Designing a nanobody against an FHA domain-containing protein

The target, an FHA domain-containing protein from Microbacteriaceae: MRLPPAPVSYAIRIGSGDDIPLDVPVLLGRRPTVRGLDSGVAPRLLPVPSPTQEVSGTHLRIEQSGDAAVVTDLRSTNGTVVLRPGAQAVQLRPGESAVVLAGTVVEIGDGNIIEIIAAPIGDRREEGPE

The starting nanobody: QVQLVESGGGLVQAGGSLRLSCAASRRTDDLRTVAWFRQAPGKEREFVAKIFWIGGSTTYGDSVKGRFTISRDKGKNTVYLQMDSLKPEDTAVYYCAARGLSYIGPSYDDYDYWGQGTQVTVSS

Predicted complex (target, then binder):
């Protein structure tokens, strides 16, 4: 029995900030809370600036599921825009999840831009597509 | 390509009201926000108000808050600016502008489409 392949590591960057790993789910919003979430892992709560309240209190979840990065709009008022590299931008429907790629940009209001980043995990090699 | 056409400008006495309209030439379901800007002679362009097309959330510039109301009618592909309690300082050319979904670059506040403008003149 062979060892499982090394996982792909995803992180996010909010604006010009530091990379934030997706080792646990991330909730972003003006005042994010864990209300009603059924998760075995406590998420990281990341408030973002929303001086004109374009961002919902708990706006979206970003998480790693296996080798995939997943963005979920949490029924935001003004929506979540996803722009994958080389693709046309889409606005997620309320509650919609989308699998995204490294280099994907997510916009949620008040100038908040989130970039999806893939990076190697320490000594481990990044797994290519199977 | 979206064309934006403003209408409803004109001359009005101070304290009066005026309603501007901004009609989009085609379907707007790929728009993110629509906004009004204004520019008086010799001054920089000033943000007036914006509305998110889908969610309807609104934002106002400090100089017009409480006096102006932005709204939209999705069925008519039209955005409105209701201007009440007008002052001579509101005299300007008013521009409608729209941002599409794909415009997420470092200039988040930049707008993709602009109308030609409509003159509003408020006399004392």
């Amino acid at each position: 029995m062979r060892l499982p392949p090394a996982p792909v590591s995803y992180a996010i960057r909010i604006g010009s900030g530091d990379d934030i790993p997706l080792d646990v789910p991330v909730l972003l919003g003006r005042r994010p809370t864990v209300r009603g979430l059924d998760s075995g892992v406590a998420p990281r709560l990341l408030p973002v600036p929303s001086p004109t309240q374009e961002v919902s209190g708990t706006h979206l979840r970003i998480e790693q599921s296996g080798d995939a990065a997943v963005v979920t709009d949490l029924r935001s008022t003004n929506g979540t825009v996803v722009l994958r590299p080389g693709a046309q931008a889409v606005q997620l429907r309320p509650g919609e999840s989308a699998v995204v790629l490294a280099g994907t940009v997510v916009e949620i209001g008040d100038g908040n831009i989130i970039e999806i980043i893939a990076a190697p995990i320490g000594d481990r090699r990044e797994e290519g597509p199977e | 390509q979206v064309q934006l056409v403003e209408s409803g400008g004109g001359l009005v006495q101070a304290g009066g009201s005026l309603r501007l309209s901004c009609a989009a030439s085609r379907r707007t379901d790929d728009l993110r926000t629509v906004a009004w800007f204004r520019q008086a002679p010799g001054k920089e362009r000033e943000f007036v108000a914006k509305i998110f097309w889908i969610g309807g959330s609104t934002t106002y510039g400090d100089s017009v808050k409480g006096r102006f109301t932005i709204s939209r009618d999705k069925g008519k592909n039209t955005v409105y600016l209701q201007m009440d309690s007008l002052k001579p300082e509101d005299t300007a050319v008013y521009y409608c502008a729209a941002r599409g979904l794909s415009y997420i670059g470092p200039s988040y506040d930049d707008y993709d489409y602009w109308g030609q403008g409509t003159q509003v003149t408020v006399s004392s």

The target site combines polar loop residues (Thr52, Glu54, Asn78, Gln91) with strands bearing acidic Glu107 and hydrophobic Val81, Leu83, Val105 and Ile113. Numbering is sequential along each chain and follows no antibody scheme. All structures and binding effects here are computed, and none has been tested by experiment. Each round makes a substitution in the best design so far and is judged against that design.

Round 1. Put plainly, does Leu101Phe help or harm binding? Prediction: It harms it greatly. Leu101, in the binder's CDR3 loop, rests against target Val81. With phenylalanine, no reliable complex emerges, so there are no new contacts to inspect. A rigid aromatic ring may be too bulky here.

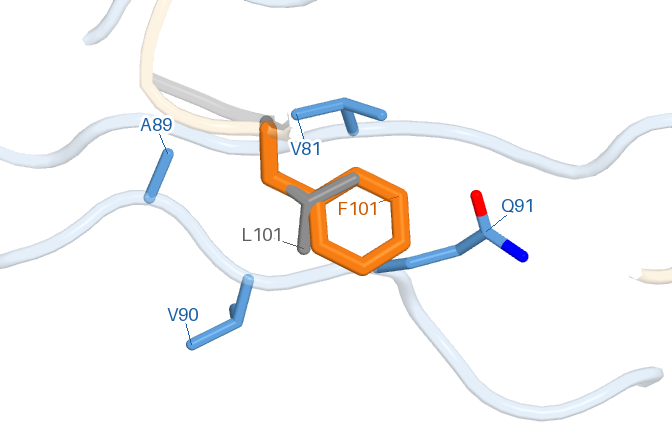
Leu101Phe, with the old side chain in gray, the new one in orange, and target Val81, Ala89, Val90 and Gln91 in blue. These views use one predicted model apiece and draw its polar contacts as dashes; the text goes by what most predictions agree on, which may be fewer bonds.

Round 2. In short, what is the expected effect of Tyr108Trp? Prediction: Essentially none. In CDR3, Tyr108 hydrogen-bonds to target Glu107 and lies against it, Asp110 and Gly111. Tryptophan only grazes Gly111, which suggests that the tyrosine's contacts contribute little. Tyrosine stays.

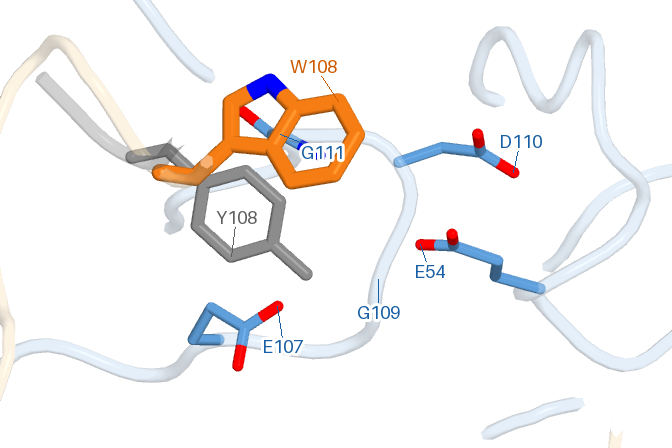
Tyr108Trp beside target Glu107, Asp110 and Gly111.

Round 3. Does Leu101Ile reduce affinity for the target? Prediction: No, it leaves it about as it is. Isoleucine meets target Val81 as leucine does, so this CDR3 position seems to accept either branched aliphatic shape. With nothing gained, leucine is kept.

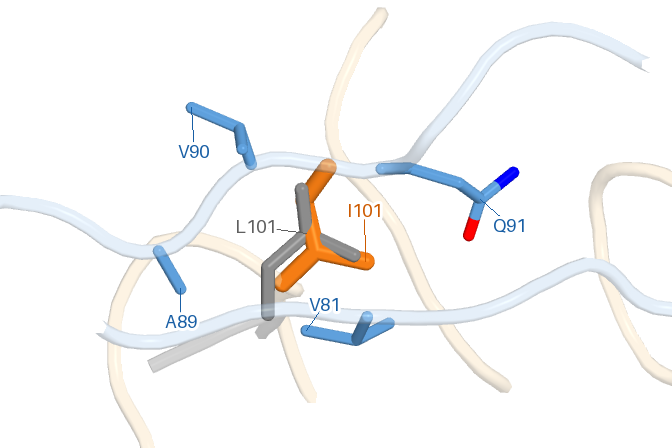
Leu101Ile with target Val81, Ala89, Val90 and Gln91.

Round 4. What is the binding verdict on Arg32Ile? Prediction: Unfavorable, with much weaker binding. From CDR1, Arg32 forms a salt bridge with target Glu107, hydrogen-bonds to Gln91 and the Asn78 backbone, and leans on Val81. Isoleucine has no charge or polar tip to offer these partners, which probably explains why the variant finds no convincing placement.

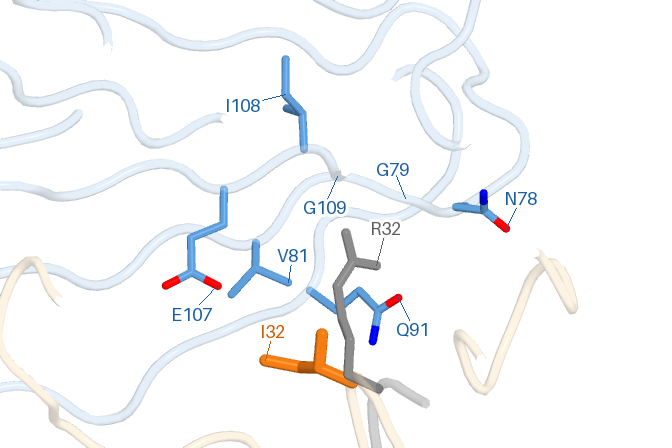
Arg32Ile among target Asn78, Val81, Gln91 and Glu107.

Round 5. Does Leu101Met hurt or help binding? Prediction: It hurts. Methionine lies against target Gln91 instead of Val81, and elsewhere in CDR3, Tyr108 loses touch with target Asp110. Taken with phenylalanine and isoleucine, this suggests that a compact, branched side chain fits better than a ring or a long, flexible chain.

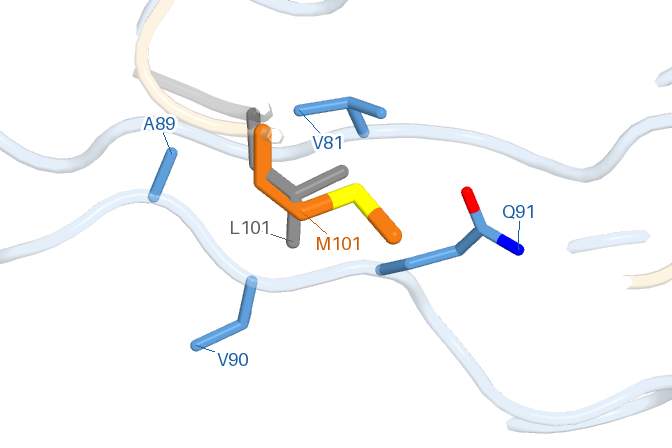
Leu101Met near target Val81 and Gln91.

Round 6. Does the Lys50Tyr variant bind more tightly or more loosely than the best design so far? Prediction: Far more loosely. Lys50, in CDR2, makes a salt bridge with target Glu54. Neutral tyrosine cannot supply that charge pairing, a likely reason why no dependable bound arrangement appears.

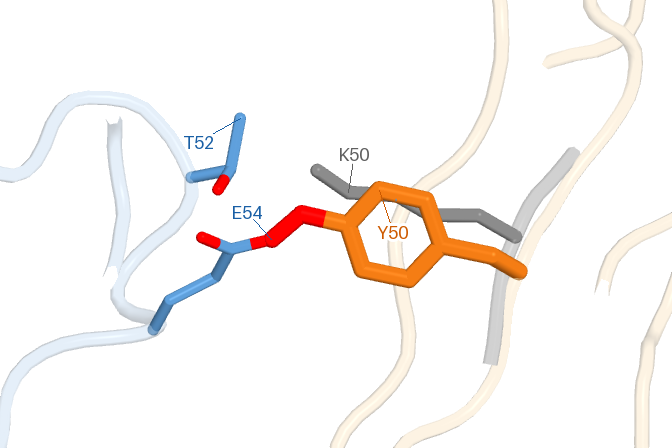
Lys50Tyr beside target Thr52 and Glu54.

Round 7. Does Phe52Asp help or harm binding? Prediction: It harms it severely. The ring of Phe52, in CDR2, sits against target Glu54 and Asn78, whereas the aspartate variant cannot be placed on the target with confidence. Losing the ring's broad surface and bringing a negative charge near Glu54 could both contribute.

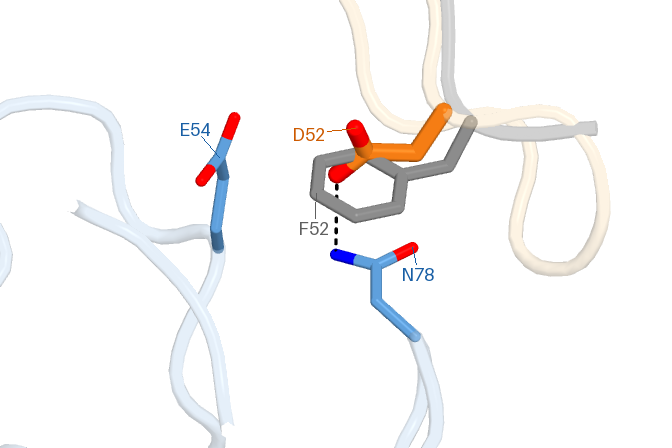
Phe52Asp with target Glu54 and Asn78.

Round 8. What effect is Ile104Leu expected to have on binding? Prediction: No real effect. In CDR3, Ile104 covers the target's hydrophobic Leu83, Val105 and Ile113, while leucine keeps only the Leu83 contact. A nonpolar presence may matter more here than the exact fit. Isoleucine remains.

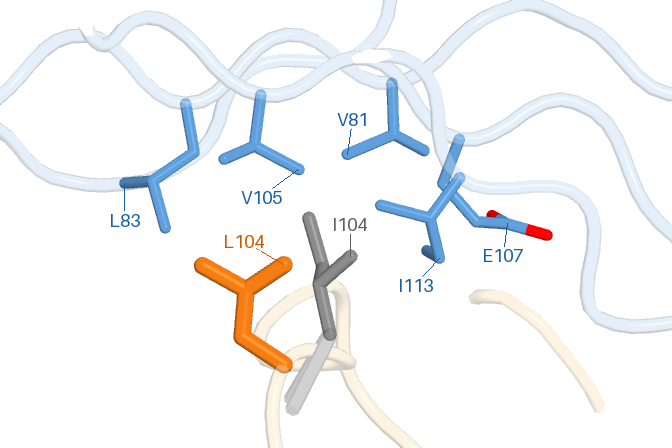
Ile104Leu near target Leu83, Val105 and Ile113.

Round 9. Does Arg32Tyr reduce the binder's affinity? Prediction: Yes, sharply. No trustworthy complex is found. Tyrosine can donate a hydrogen bond, but it lacks the charge to pair with target Glu107 and presumably cannot copy arginine's reach to both Asn78 and Gln91.

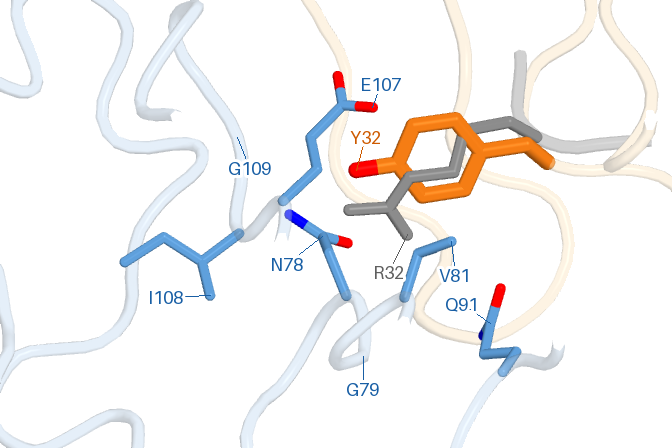
Arg32Tyr with target Asn78, Val81, Gln91 and Glu107.

Round 10. What is the verdict on Gly105Ser? Prediction: Favorable, with stronger binding. Gly105, in CDR3, has no lasting contact with the target, and serine just brushes Gly111 and Ile113. Binder Pro106 now settles on target Ile113, while binder Ile104 leaves Val105, and binder Tyr108 gives up its Glu107 hydrogen bond and Gly111 contact. These trades do not clearly explain the gain, though replacing flexible glycine may steady the loop. Ser105 is carried forward.

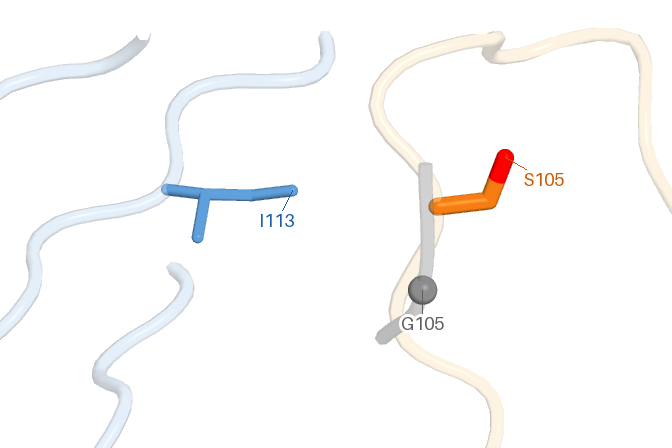
Gly105Ser beside target Ile113.

Round 11. Does Ser105Ile hurt or help binding? Prediction: It hurts. Where serine skims target Gly111 and Ile113, isoleucine presses on Val105. Binder Ile104 gains target Val81, and binder Tyr108 hydrogen-bonds to Glu54 and touches Gly111, but binder Pro106 comes off Ile113. The larger side chain may push CDR3 into a less favorable arrangement despite the added contacts. Serine stays.

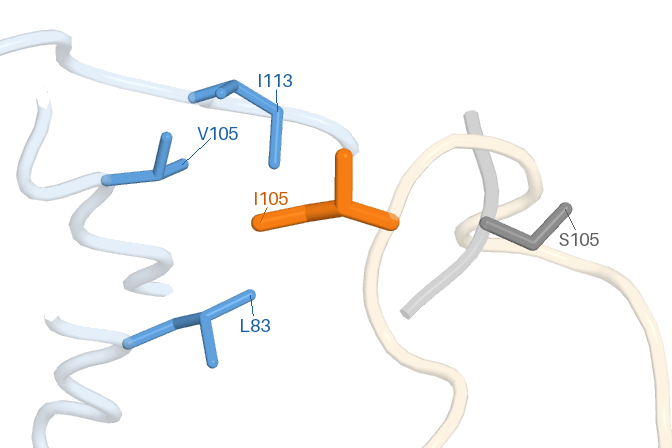
Ser105Ile with target Leu83, Val105 and Ile113, the old binder superimposed on the new pose.

Round 12. Does the Gly55Ser variant bind more tightly or more loosely than the best design so far? Prediction: More tightly. Glycine at this CDR2 position makes no consistent contact, whereas serine hydrogen-bonds to target Asn78, whose amide suits a small polar partner. Some contacts of the starting design also return: binder Thr59 with target Thr52, and binder Ile104 with Leu83 and Val105. The new bond plausibly helps seat the wider interface. Ser55 is carried forward.

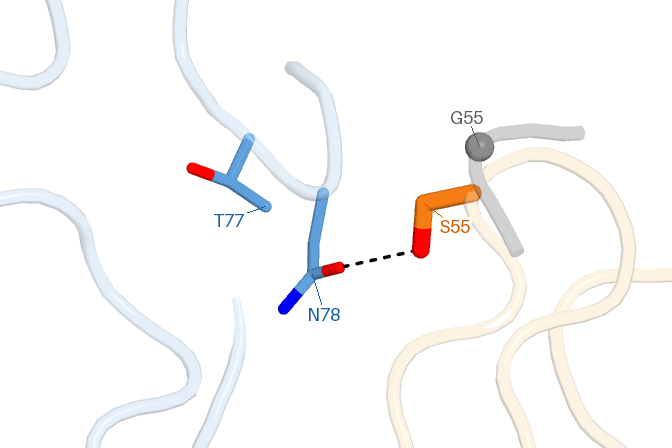
Gly55Ser near target Thr77 and Asn78.

Round 13. Put plainly, does Arg32Thr help or harm binding? Prediction: It harms it greatly. The variant has no credible docking arrangement. Threonine is polar but short and uncharged, and it probably cannot span target Asn78, Gln91 and Glu107 as arginine does.

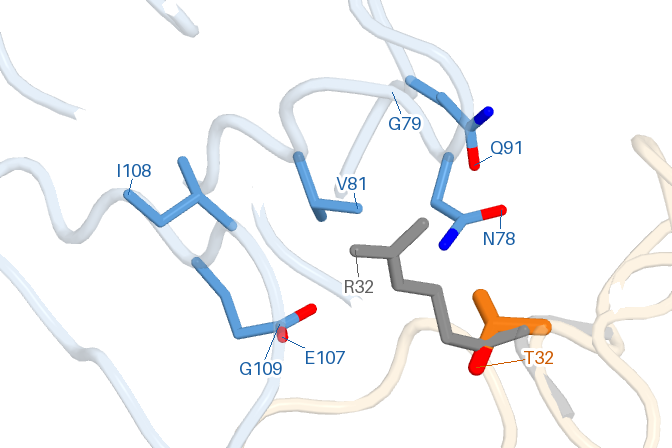
Arg32Thr overlaid on the earlier design's pose, with target Asn78, Val81, Gln91 and Glu107.

Round 14. Briefly, what is the expected effect of Arg32Lys? Prediction: Greatly diminished binding. Lysine keeps the salt bridge to target Glu107 and the contact with Val81, but not the hydrogen bonds to Gln91 and the Asn78 backbone. Elsewhere, binder Arg99 pairs with Glu107 and binder Tyr108 meets Pro51 and Thr52, while binder Thr59 and Ile104 lose Thr52 and Leu83, respectively. Positive charge alone appears insufficient without arginine's forked, hydrogen-bonding tip.

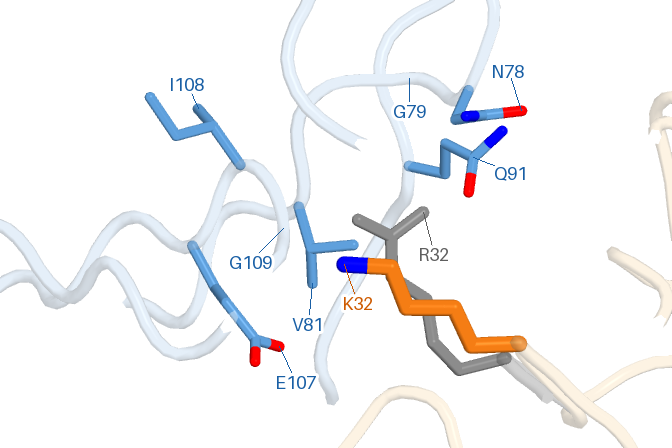
Arg32Lys among target Asn78, Val81, Gln91 and Glu107.

Round 15. Does Lys50Ile reduce affinity? Prediction: Yes, by a large margin. Isoleucine touches target Thr52 and forfeits the salt bridge to Glu54. Binder Arg32 takes up Glu54 and loses its hydrogen bonds to Asn78 and Gln91, and binder Ser102 loses a bond to the target's Ala89 backbone. New contacts with Thr52 from binder Phe47 and Thr59 do not compensate. As with tyrosine, the missing charge is the likely cause.

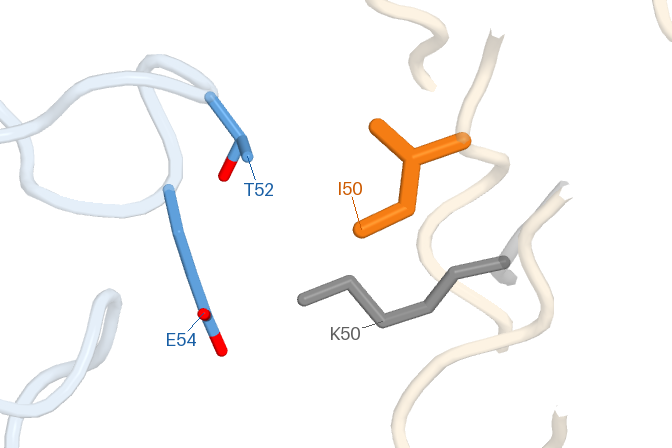
Lys50Ile with target Thr52 and Glu54.

Round 16. What is the binding verdict on Ile54Asn? Prediction: Favorable, with stronger binding. In CDR2, Ile54 rests against target Gln91, and asparagine turns that contact into a hydrogen bond. An amide probably matches this polar neighbor better than a hydrocarbon does. Asn54 is kept.

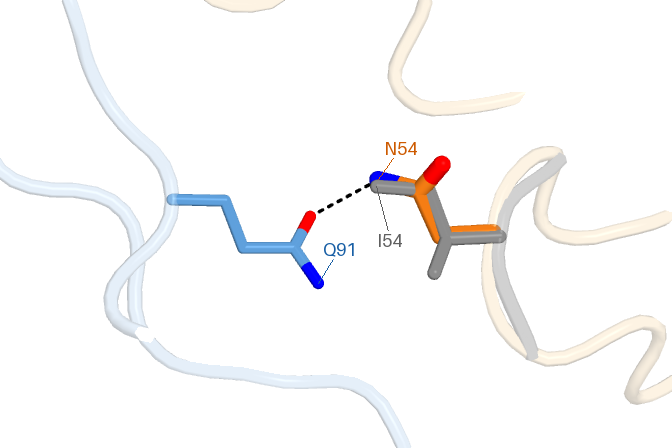
Ile54Asn beside target Gln91.

The best design overall carries Ile54Asn/Gly55Ser/Gly105Ser, has a confidently modeled interface and is predicted to bind far better than the starting nanobody.

Its sequence: QVQLVESGGGLVQAGGSLRLSCAASRRTDDLRTVAWFRQAPGKEREFVAKIFWNSGSTTYGDSVKGRFTISRDKGKNTVYLQMDSLKPEDTAVYYCAARGLSYISPSYDDYDYWGQGTQVTVSS

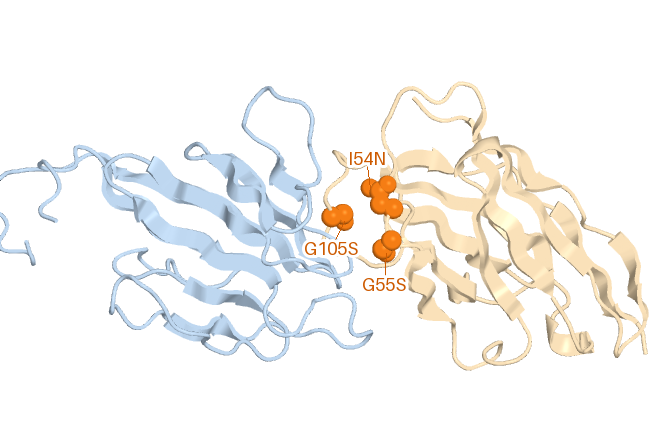
The whole final complex, with the target in pale blue, the binder in pale orange and the side chains that differ from the start as orange spheres.

What does this target want from a binder? The predictions favor an interface anchored by binder Arg32, Lys50 and Phe52. Arginine links target Glu107, Gln91 and the Asn78 backbone, lysine pairs with Glu54, and the aromatic ring covers Glu54 and Asn78. Around these anchors, they favor small polar CDR2 residues, with Asn54 bonding to target Gln91 and Ser55 joining binder Ser57 at target Asn78.

In CDR3, they favor a branched aliphatic residue at 101, which ends up against target Ala89, Val90 and Gln91, and another at 104 for the hydrophobic strand surface. Serine is preferred at 105, with neighboring Pro106 on target Ile113, while Tyr108 seems less important. They argue against replacing Arg32, even with lysine, removing the charge at 50, or placing aspartate at 52, phenylalanine or methionine at 101, or isoleucine at 105.